The target is Hcp, the needle protein of the bacterial type VI secretion system.

Target sequence: MAAPRTAQLKVDGCEDREVTYVQYQFNQQIDVEGQPTGTTRGGVINLKVKSTDAGNTDLLEWTCDSYGSKNGTITWPNKLGGIMKTLSFIDAYCVSYEEVYDDTNTDRMYESITITCRQLTVTGKGSVEYDNHWAL

Starting binder sequence: DEVYDFDNIEDAYNAARRVAARFGFDLDLERRPGESDQAFSRRLRQQLPAFREELRRRRGLDPYISLRSRYDASSRSSRFTFQFRARPS

Structure prediction before any mutation:
């Protein structure tokens, strides 16, 4: 029996949150002939998480802390109770926070955030690591 | 669709009050002493299901309501957006 699968967000110092939307991407710029110019850009993650009844403010506080980088993960369960895929982020900042009520969303009340990180690792069958090489 | 977008919560909420008043629905929009913008926004957001049900049950409408309270750390700015549509169901 397959149950609906939901991703789980874990952020250091924050309560775990149920994730209903994840978007991340990697891009390369290309020249006029369509060839890559060498630099891959990435490390931005957009998330929606279910709101909690308790009025948890962890993610807003993280967004308001300009110097507060945090590490964390987003994990997807597989049908067998294991982990299908993990996004791991290192030295991450939350740069945008939004609280939403929207009639058309499955979970009408949710929080939306944007994270930028120095290092992002995607682990599934294989593993890929991306690093922005920020001067820390 | 009606879209109300402001950089302060009071103007966005006054727009929501005016919209709700067209349908005889009273939104509790007085800020409590010391209440943060976020707490105030949550109180309005919590009232929207009741307003939605009022429109559906008593007015026979198919409403769309959204309320967004956004903070951008890089610009240190806040935006408050109320969006409303009600069509016959």
């Amino acid at each position: 029996m397959a149950a609906p699968r939901t991703a789980q967000l874990k952020v250091d110092g924050c309560e775990d949150r149920e994730v209903t939307y994840v978007q991340y991407q990697f891009n390369q710029q290309i020249d006029v002939e369509g060839q890559p110019t060498g630099t891959t850009r990435g490390g931005v993650i957009n998330l929606k998480v279910k709101s909690t009844d308790a009025g948890n403010t962890d993610l807003l506080e993280w967004t308001c802390d300009s110097y507060g980088s945090k590490n964390g993960t987003i994990t997807w369960p597989n049908k067998l109770g294991g982990i299908m895929k993990t996004l791991s982020f290192i030295d991450a900042y939350c740069v945008s926070y939004e609280e939403v009520y929207d009639d058309t969303n499955t979970d009408r009340m949710y929080e939306s955030i944007t994270i930028t990180c120095r290092q992002l690792t995607v682990t599934g069958k294989g593993s890929v690591e991306y690093d922005n090489h920020w001067a820390l | 669709d009606e879209v109300y977008d402001f950089d302060n919560i009071e103007d966005a909420y006054n727009a929501a009050r005016r919209v709700a008043a067209r349908f005889g629905f009273d939104l509790d929009l007085e800020r409590r002493p010391g209440e943060s913008d976020q707490a105030f926004s949550r109180r309005l957001r919590q009232q929207l299901p009741a307003f939605r049900e009022e429109l559906r049950r008593r007015r026979g409408l198919d409403p769309y309501i959204s309320l967004r309270s956004r903070y951008d750390a890089s610009s240190r700015s806040s935006r408050f957006t109320f969006q409303f549509r009600a069509r016959p169901s």

All structures and binding effects described here were inferred by computation, not observed in experiments.

## Round 1: A loop and strand 3

S74->R + F80->W was predicted to weaken binding, so the starting design remained the baseline. The binder's loop residue S74 had only grazed target V95, and its F80, in strand 3, had made no consistent contact. With both enlarged, the binder could not be placed reliably on Hcp, a result those sparse contacts did not explain.

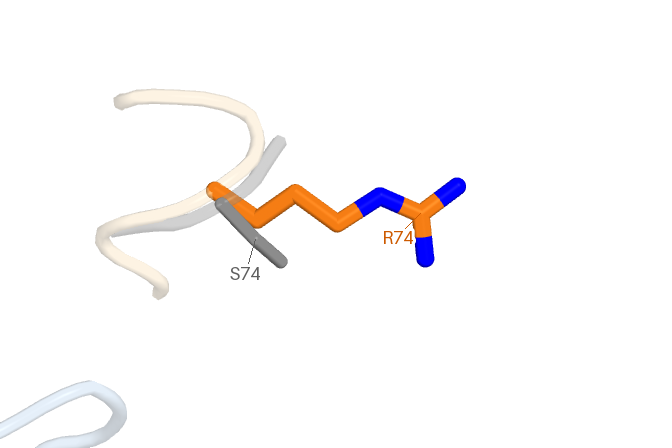
S74->R, with the old side chain gray and the new one orange; target residues, blue in close-ups, are too distant to appear here. Here and below, any dashes link polar atoms that lie close in one sampled model; the text goes by what most predictions agree on, which may be fewer bonds.

## Round 2: Arginines in strands 2 and 3

Predicted binding was much weaker with R70->E + R76->E. Binder R70 had hydrogen-bonded to target S96 and rested against target E98, while binder R76 had no lasting partner. The variant's position was uncertain, but repulsion was a plausible cause: both changes made the binder more negative opposite an acidic target strand.

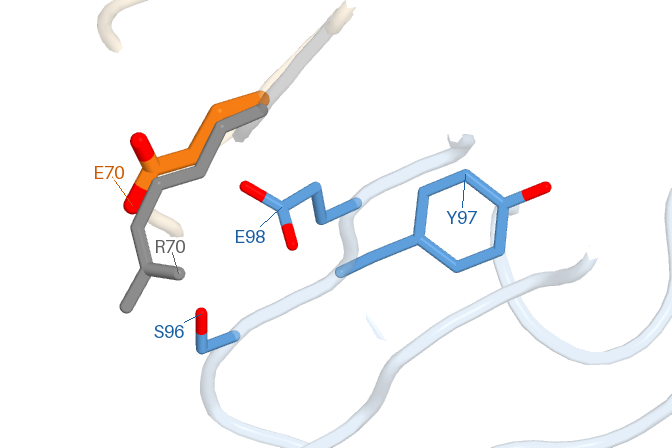
R70->E beside target S96, Y97 and E98.

## Round 3: Glycines in helix 2

R45->G + L48->G was predicted to destabilize the complex severely. Both binder residues had leaned on target Y101, and R45 had also touched target M109 and formed a salt bridge with target E99. No dependable binding mode emerged. Glycine removes the side chains that covered this patch and tends to loosen helices, and either effect could have contributed.

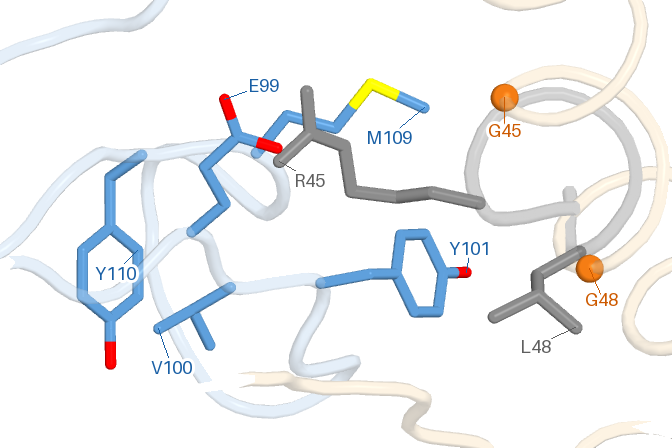
R45->G + L48->G laid onto the baseline pose, near target E99, Y101 and M109.

## Round 4: Isoleucines in strand 2

L67->I + R70->I was predicted to be strongly deleterious. Binder L67 had paired with the backbone of target Y101, part of a strand-to-strand seam between the proteins. Isoleucine usually suits strands, yet the variant could not be docked with confidence. It cannot replace binder R70's hydrogen bond to target S96, and its branching may have fitted poorly at binder position 67.

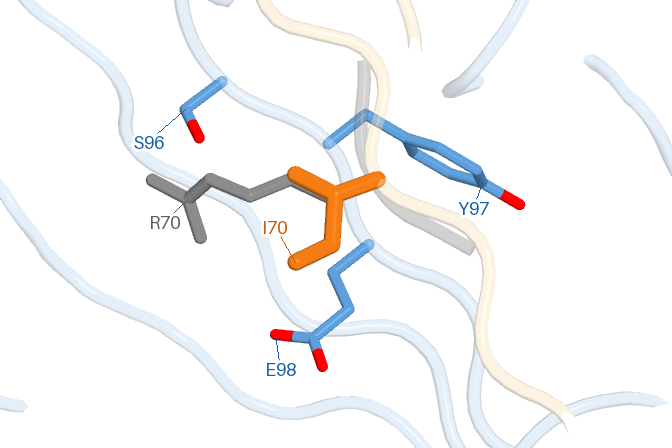
R70->I opposite target S96, Y97 and E98.

## Round 5: The proline in helix 2

On its own, P49->G was predicted to weaken binding. Binder P49 had sat against target Y101, and with glycine the arrangement of the complex became uncertain. Proline is often unwelcome in a helix, but here its ring probably offered the tyrosine a useful nonpolar surface, and its rigidity may have helped too.

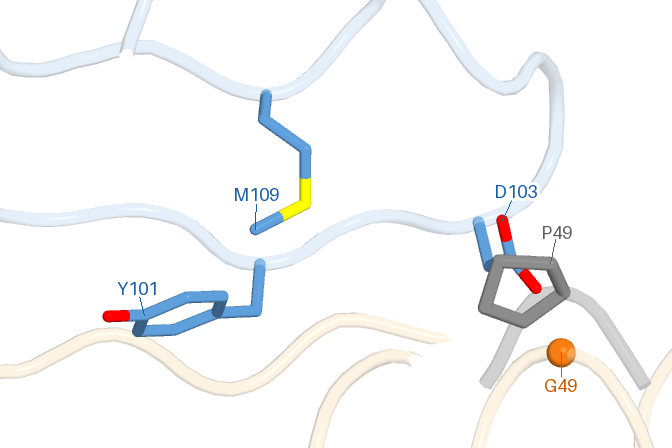
P49->G with target Y101, D103 and M109.

## Round 6: Positions 52 and 66

R52->H + S66->M was predicted to be neutral and was not kept. In helix 2, binder R52 had formed a salt bridge with target D103 while lying near the like charge of target R108. Histidine hydrogen-bonded to D103 without that close approach, perhaps giving up an attraction and a repulsion together. In strand 2, methionine reached target V100 and D102, where serine had only brushed the surface.

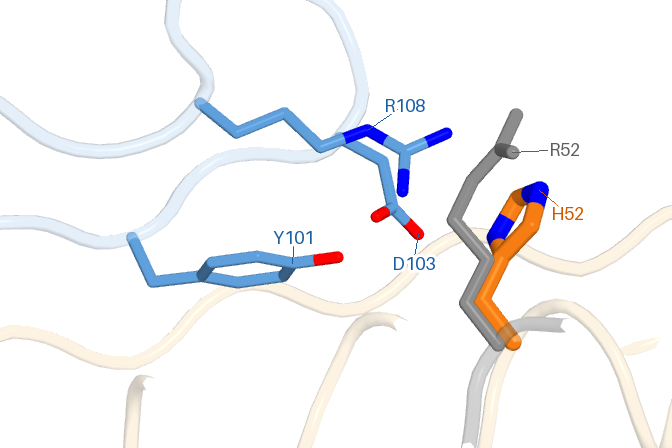
R52->H near target Y101, D103 and R108.

## Round 7: Tyrosines in strand 2

I65->Y + S66->Y made predicted binding far weaker. Binder I65 had nestled against target Y101 and used its backbone to hydrogen-bond with target D103, while binder S66 had made little contact. The variant yielded no trustworthy complex. A bulky ring at position 65 may have crowded this end of the seam, although that change was not tested alone.

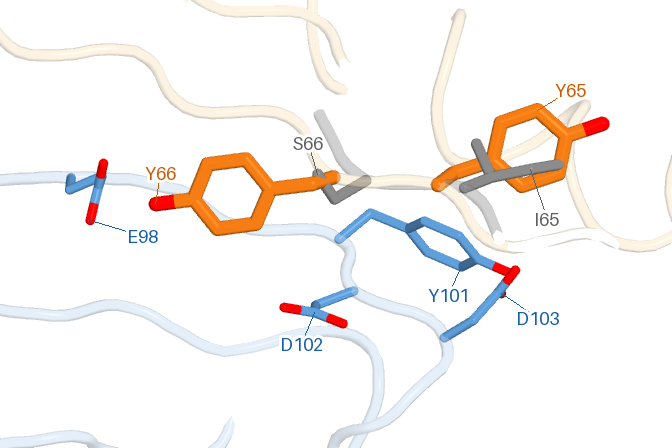
I65->Y + S66->Y laid onto the baseline pose, beside target Y101, D102 and D103.

## Round 8: Methionine in helix 2

R45->M was predicted to strengthen binding greatly and became the baseline. The binder gave up this residue's salt bridge with target E99, but methionine still touched target E99, Y101 and M109 and added V100. A flexible, uncharged side chain apparently suited this largely hydrophobic patch better than arginine did, even at the price of an ion pair.

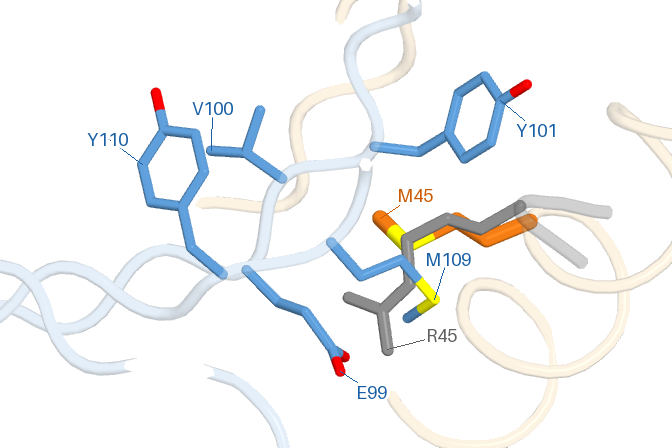
R45->M against target E99, V100, Y101 and M109.

## Round 9: Positions 52 and 64

R52->E + Y64->F was predicted to destabilize the new baseline complex sharply. Glutamate put a negative charge where binder R52 had paired with target D103. Phenylalanine removed the hydroxyl from binder Y64, a strand 2 residue that had hydrogen-bonded to target D102. The variant's placement was unresolved, so a poorer match to these aspartates was a likely but unconfirmed explanation.

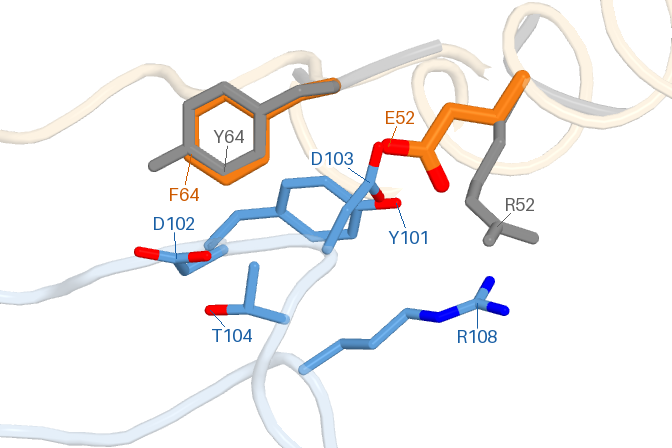
R52->E + Y64->F laid onto the baseline pose, with target D102, D103, T104 and R108.

## Round 10: Positions 42 and 70

With R42->K + R70->I, predicted binding was weaker. In helix 2, binder K42 preserved the salt bridge to target E99 but not arginine's hydrogen bond to the backbone of target G55. Binder I70 still touched target E98 but lost the hydrogen bond to target S96. Binder R68 also lost its salt bridge to target D102, so a thinner polar network was the probable cost.

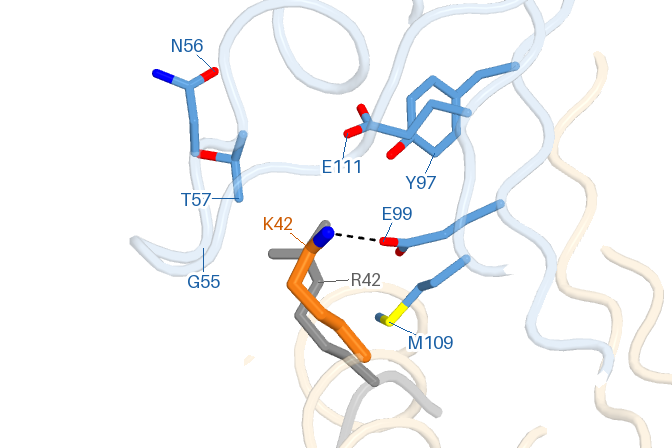
R42->K among target G55, N56, E99 and E111.

## Round 11: Loop position 73

A73->R was predicted to be neutral, leaving the baseline as it was. The new binder arginine retained alanine's backbone pairing with target V95, hydrogen-bonded to the backbones of target D65 and S66, and touched target Y93. Binder D72 also gained a hydrogen bond to target S96. The cost of ordering and desolvating a long, charged side chain may have offset these additions.

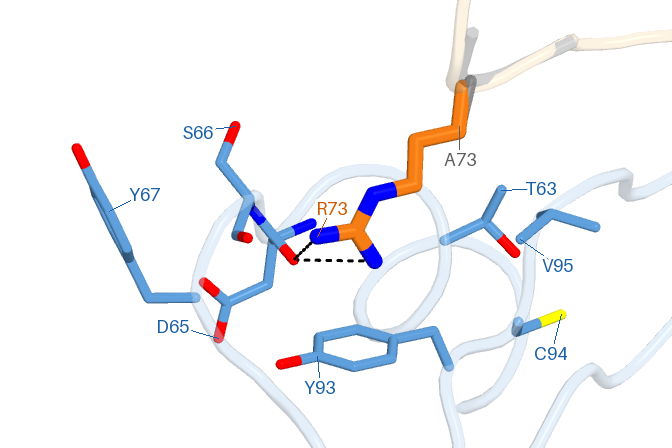
A73->R near target D65, S66, Y93 and V95.

## Round 12: Positions 68 and 71

R68->A + Y71->N was predicted to be highly deleterious. In strand 2, binder R68 had formed salt bridges with target E98 and D102 and a hydrogen bond with target Y110. Binder Y71 had covered T63 and C64 on the target's helix. No clear binding geometry remained, presumably because alanine could not supply the charge, asparagine could not supply the aromatic surface, or both.

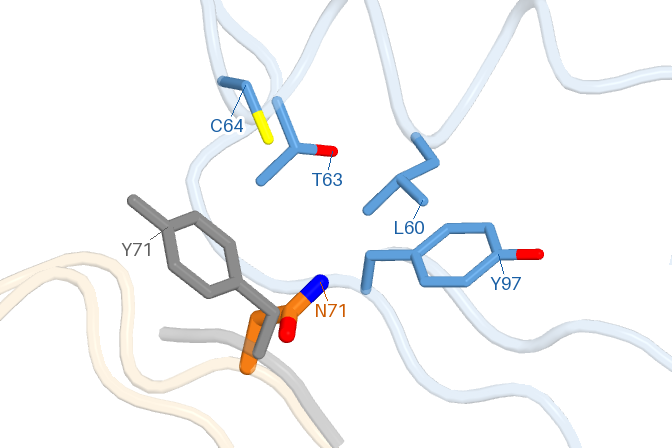
Y71->N laid onto the baseline pose, facing target L60, T63, C64 and Y97.

## Round 13: Helix 2 and strand 3

R52->H + S78->L was predicted to stabilize the complex, and both changes were carried forward. Binder H52 again hydrogen-bonded to target D103 and avoided target R108. Binder L78 reached target L60, where serine had made no regular contact. Nearby, binder Y71 gained contact with target L60 and Y97, and binder Q38 hydrogen-bonded to that same Y97, although the binder's links to target V95 and S96 were lost.

Better hydrophobic coverage of target L60 was a reasonable explanation, since the histidine had been part of a neutral pair in round 6. Neither change was tested alone, however.

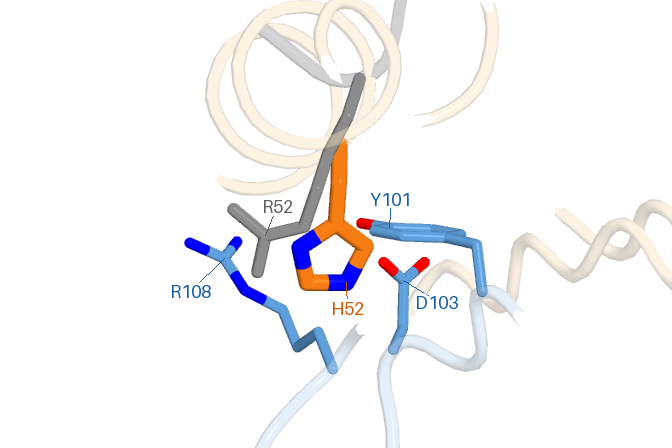
R52->H alongside target Y101, D103 and R108.

## Round 14: Positions 66 and 71

Predicted binding became weaker with S66->Y + Y71->Q. Binder Y66 added contact with target V100. Binder Q71 kept the backbone pairing with target Y97, but no longer lay against that residue or target T63, and binder L78 parted from target L60. Binder R68's salt bridge to target D102 also disappeared. New hydrogen bonds to target S96 apparently did not make up for these losses.

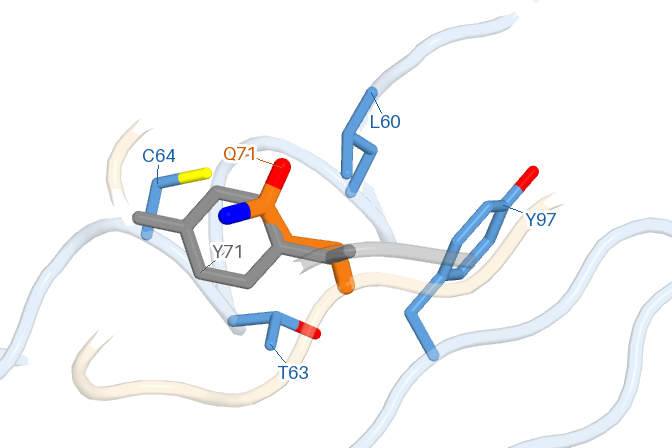
Y71->Q beside target L60, T63, C64 and Y97.

## Round 15: Neighbours in helix 2

L48->F + P49->D was predicted to weaken binding substantially. Binder F48 still touched target Y101, while binder D49 hydrogen-bonded to it and formed a salt bridge with target R108. However, proline's nonpolar contact was gone, and binder Q38 lost its hold on target L60 and Y97. As in round 5, removing proline may have been costly, though the larger phenylalanine could also have shifted the helix.

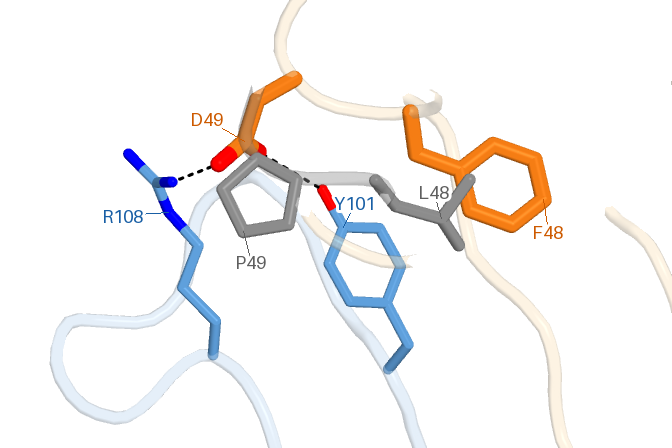
L48->F + P49->D with target Y101 and R108.

## Round 16: Position 47

Q47->R left predicted binding essentially unchanged and was not adopted. Neither side chain at this position in the binder's helix 2 engaged Hcp consistently. Extra positive charge without a partner seemed to offer little, despite the acidic site.

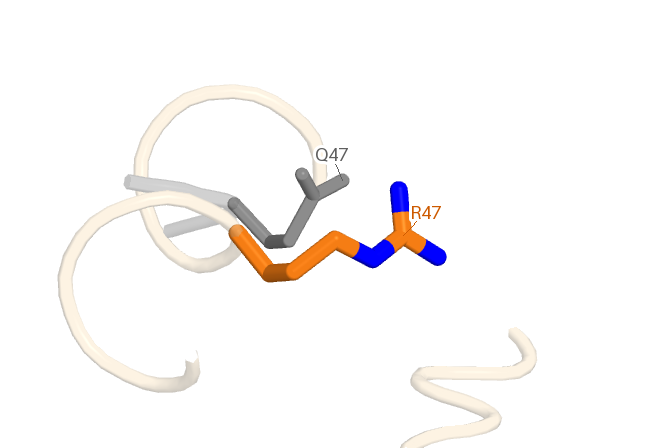
Q47->R, with no target residue near enough to be drawn.

## Round 17: Helix 2 and the loop

A39->L + A73->R was predicted to be beneficial, and the pair entered the baseline. Neither binder alanine had been in steady contact with Hcp at this stage. Leucine now lay against target G55 and T57, arginine hydrogen-bonded to the backbone of target T63, and binder Q46 gained contact with target M109.

The neutral result for A73->R in round 11 pointed toward leucine's added coverage. That round had used a different baseline, though, in which alanine already contacted the target, so either change could have contributed here.

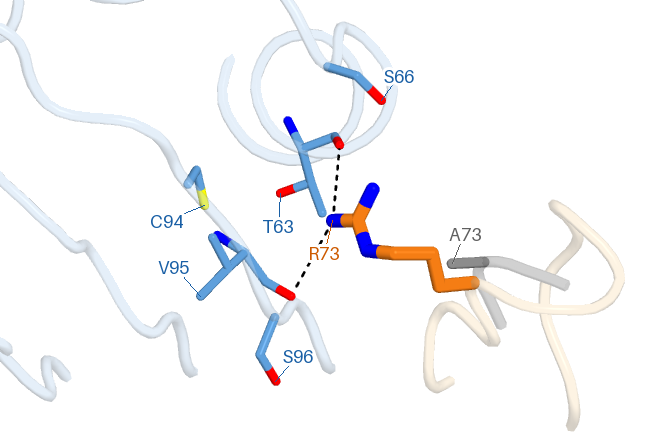
A73->R near target T63, S66 and V95.

## Round 18: Positions 42 and 71

R42->K + Y71->Q was predicted to destabilize the complex greatly. Binder K42 kept the salt bridges to target E99 and E111 but lost the hydrogen bond to the backbone of target N56. Binder Q71 lost contact with target T63, binder Q38 with target T57 and Y97, and binder Q46 with target M109. Together with rounds 10 and 14, this suggested that preserving charge and backbone pairing was not enough, although neither change was isolated.

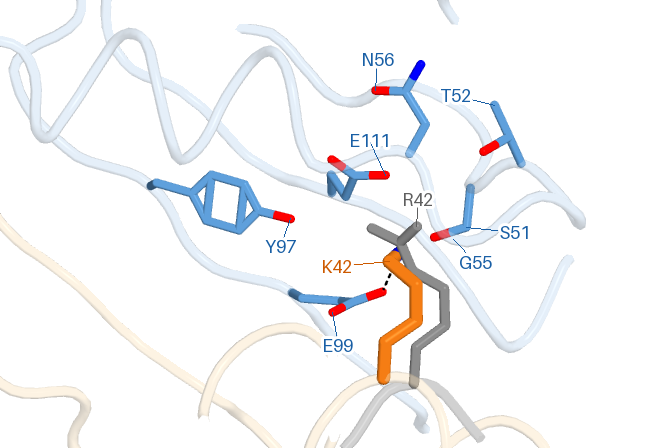
R42->K surrounded by target G55, N56, E99 and E111.

## Round 19: Positions 65 and 66

I65->V + S66->F was predicted to be neutral, and the baseline stood. Binder V65 maintained isoleucine's contacts with target Y101 and D103, while binder F66 added target V100. Binder R68 lost its salt bridges as binder R70 gained one with target E98. Tolerance of a ring at position 66 hinted that tyrosine at 65 had been the greater problem in round 7.

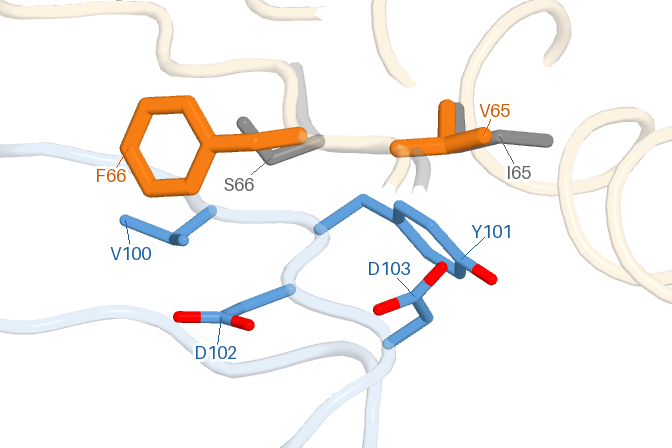
I65->V + S66->F opposite target V100, Y101, D102 and D103.

## The resulting design and what Hcp favors

The best design came from round 17 and carried A39->L + R45->M + R52->H + A73->R + S78->L. Its predicted binding was much stronger than that of the starting design, and its interface was modelled with confidence.

Final binder sequence: DEVYDFDNIEDAYNAARRVAARFGFDLDLERRPGESDQLFSRRLMQQLPAFHEELRRRRGLDPYISLRSRYDRSSRSLRFTFQFRARPS

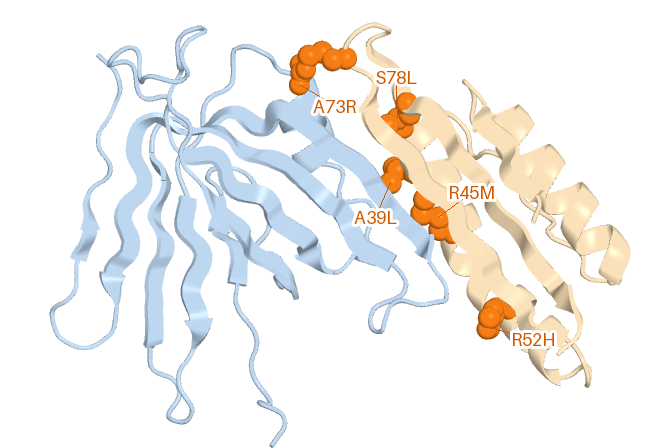
The final complex, with Hcp pale blue, the binder pale orange and the side chains that differ from the start as orange spheres.

The predictions favored a binder strand whose backbone, at positions 65, 67, 69 and 71, paired with the target from D103 to Y97, supported by two nonpolar patches. Around target Y101, they favored binder M45, the only change predicted to help on its own, along with L48, P49 and a branched aliphatic residue at 65. Around target L60, they favored an aromatic binder Y71 and L78, with binder L39 covering the adjacent target loop.

Among polar binder residues, the predictions favored R42, which reached both acidic side chains and the target backbone, H52 facing target D103, and Y64, R68 and R70 along the acidic strand. Most of these preferences rested on paired changes and were less certain than the case for methionine. Binder positions 47, 66 and 73 appeared more permissive.

The predictions disfavored glycine on the contact face of helix 2, glutamate opposite the target's acids, a bulky ring at binder position 65 and smaller polar residues at 71. Added salt bridges and hydrogen bonds did not reliably help, whereas every predicted gain included a new hydrophobic side chain lying against the target.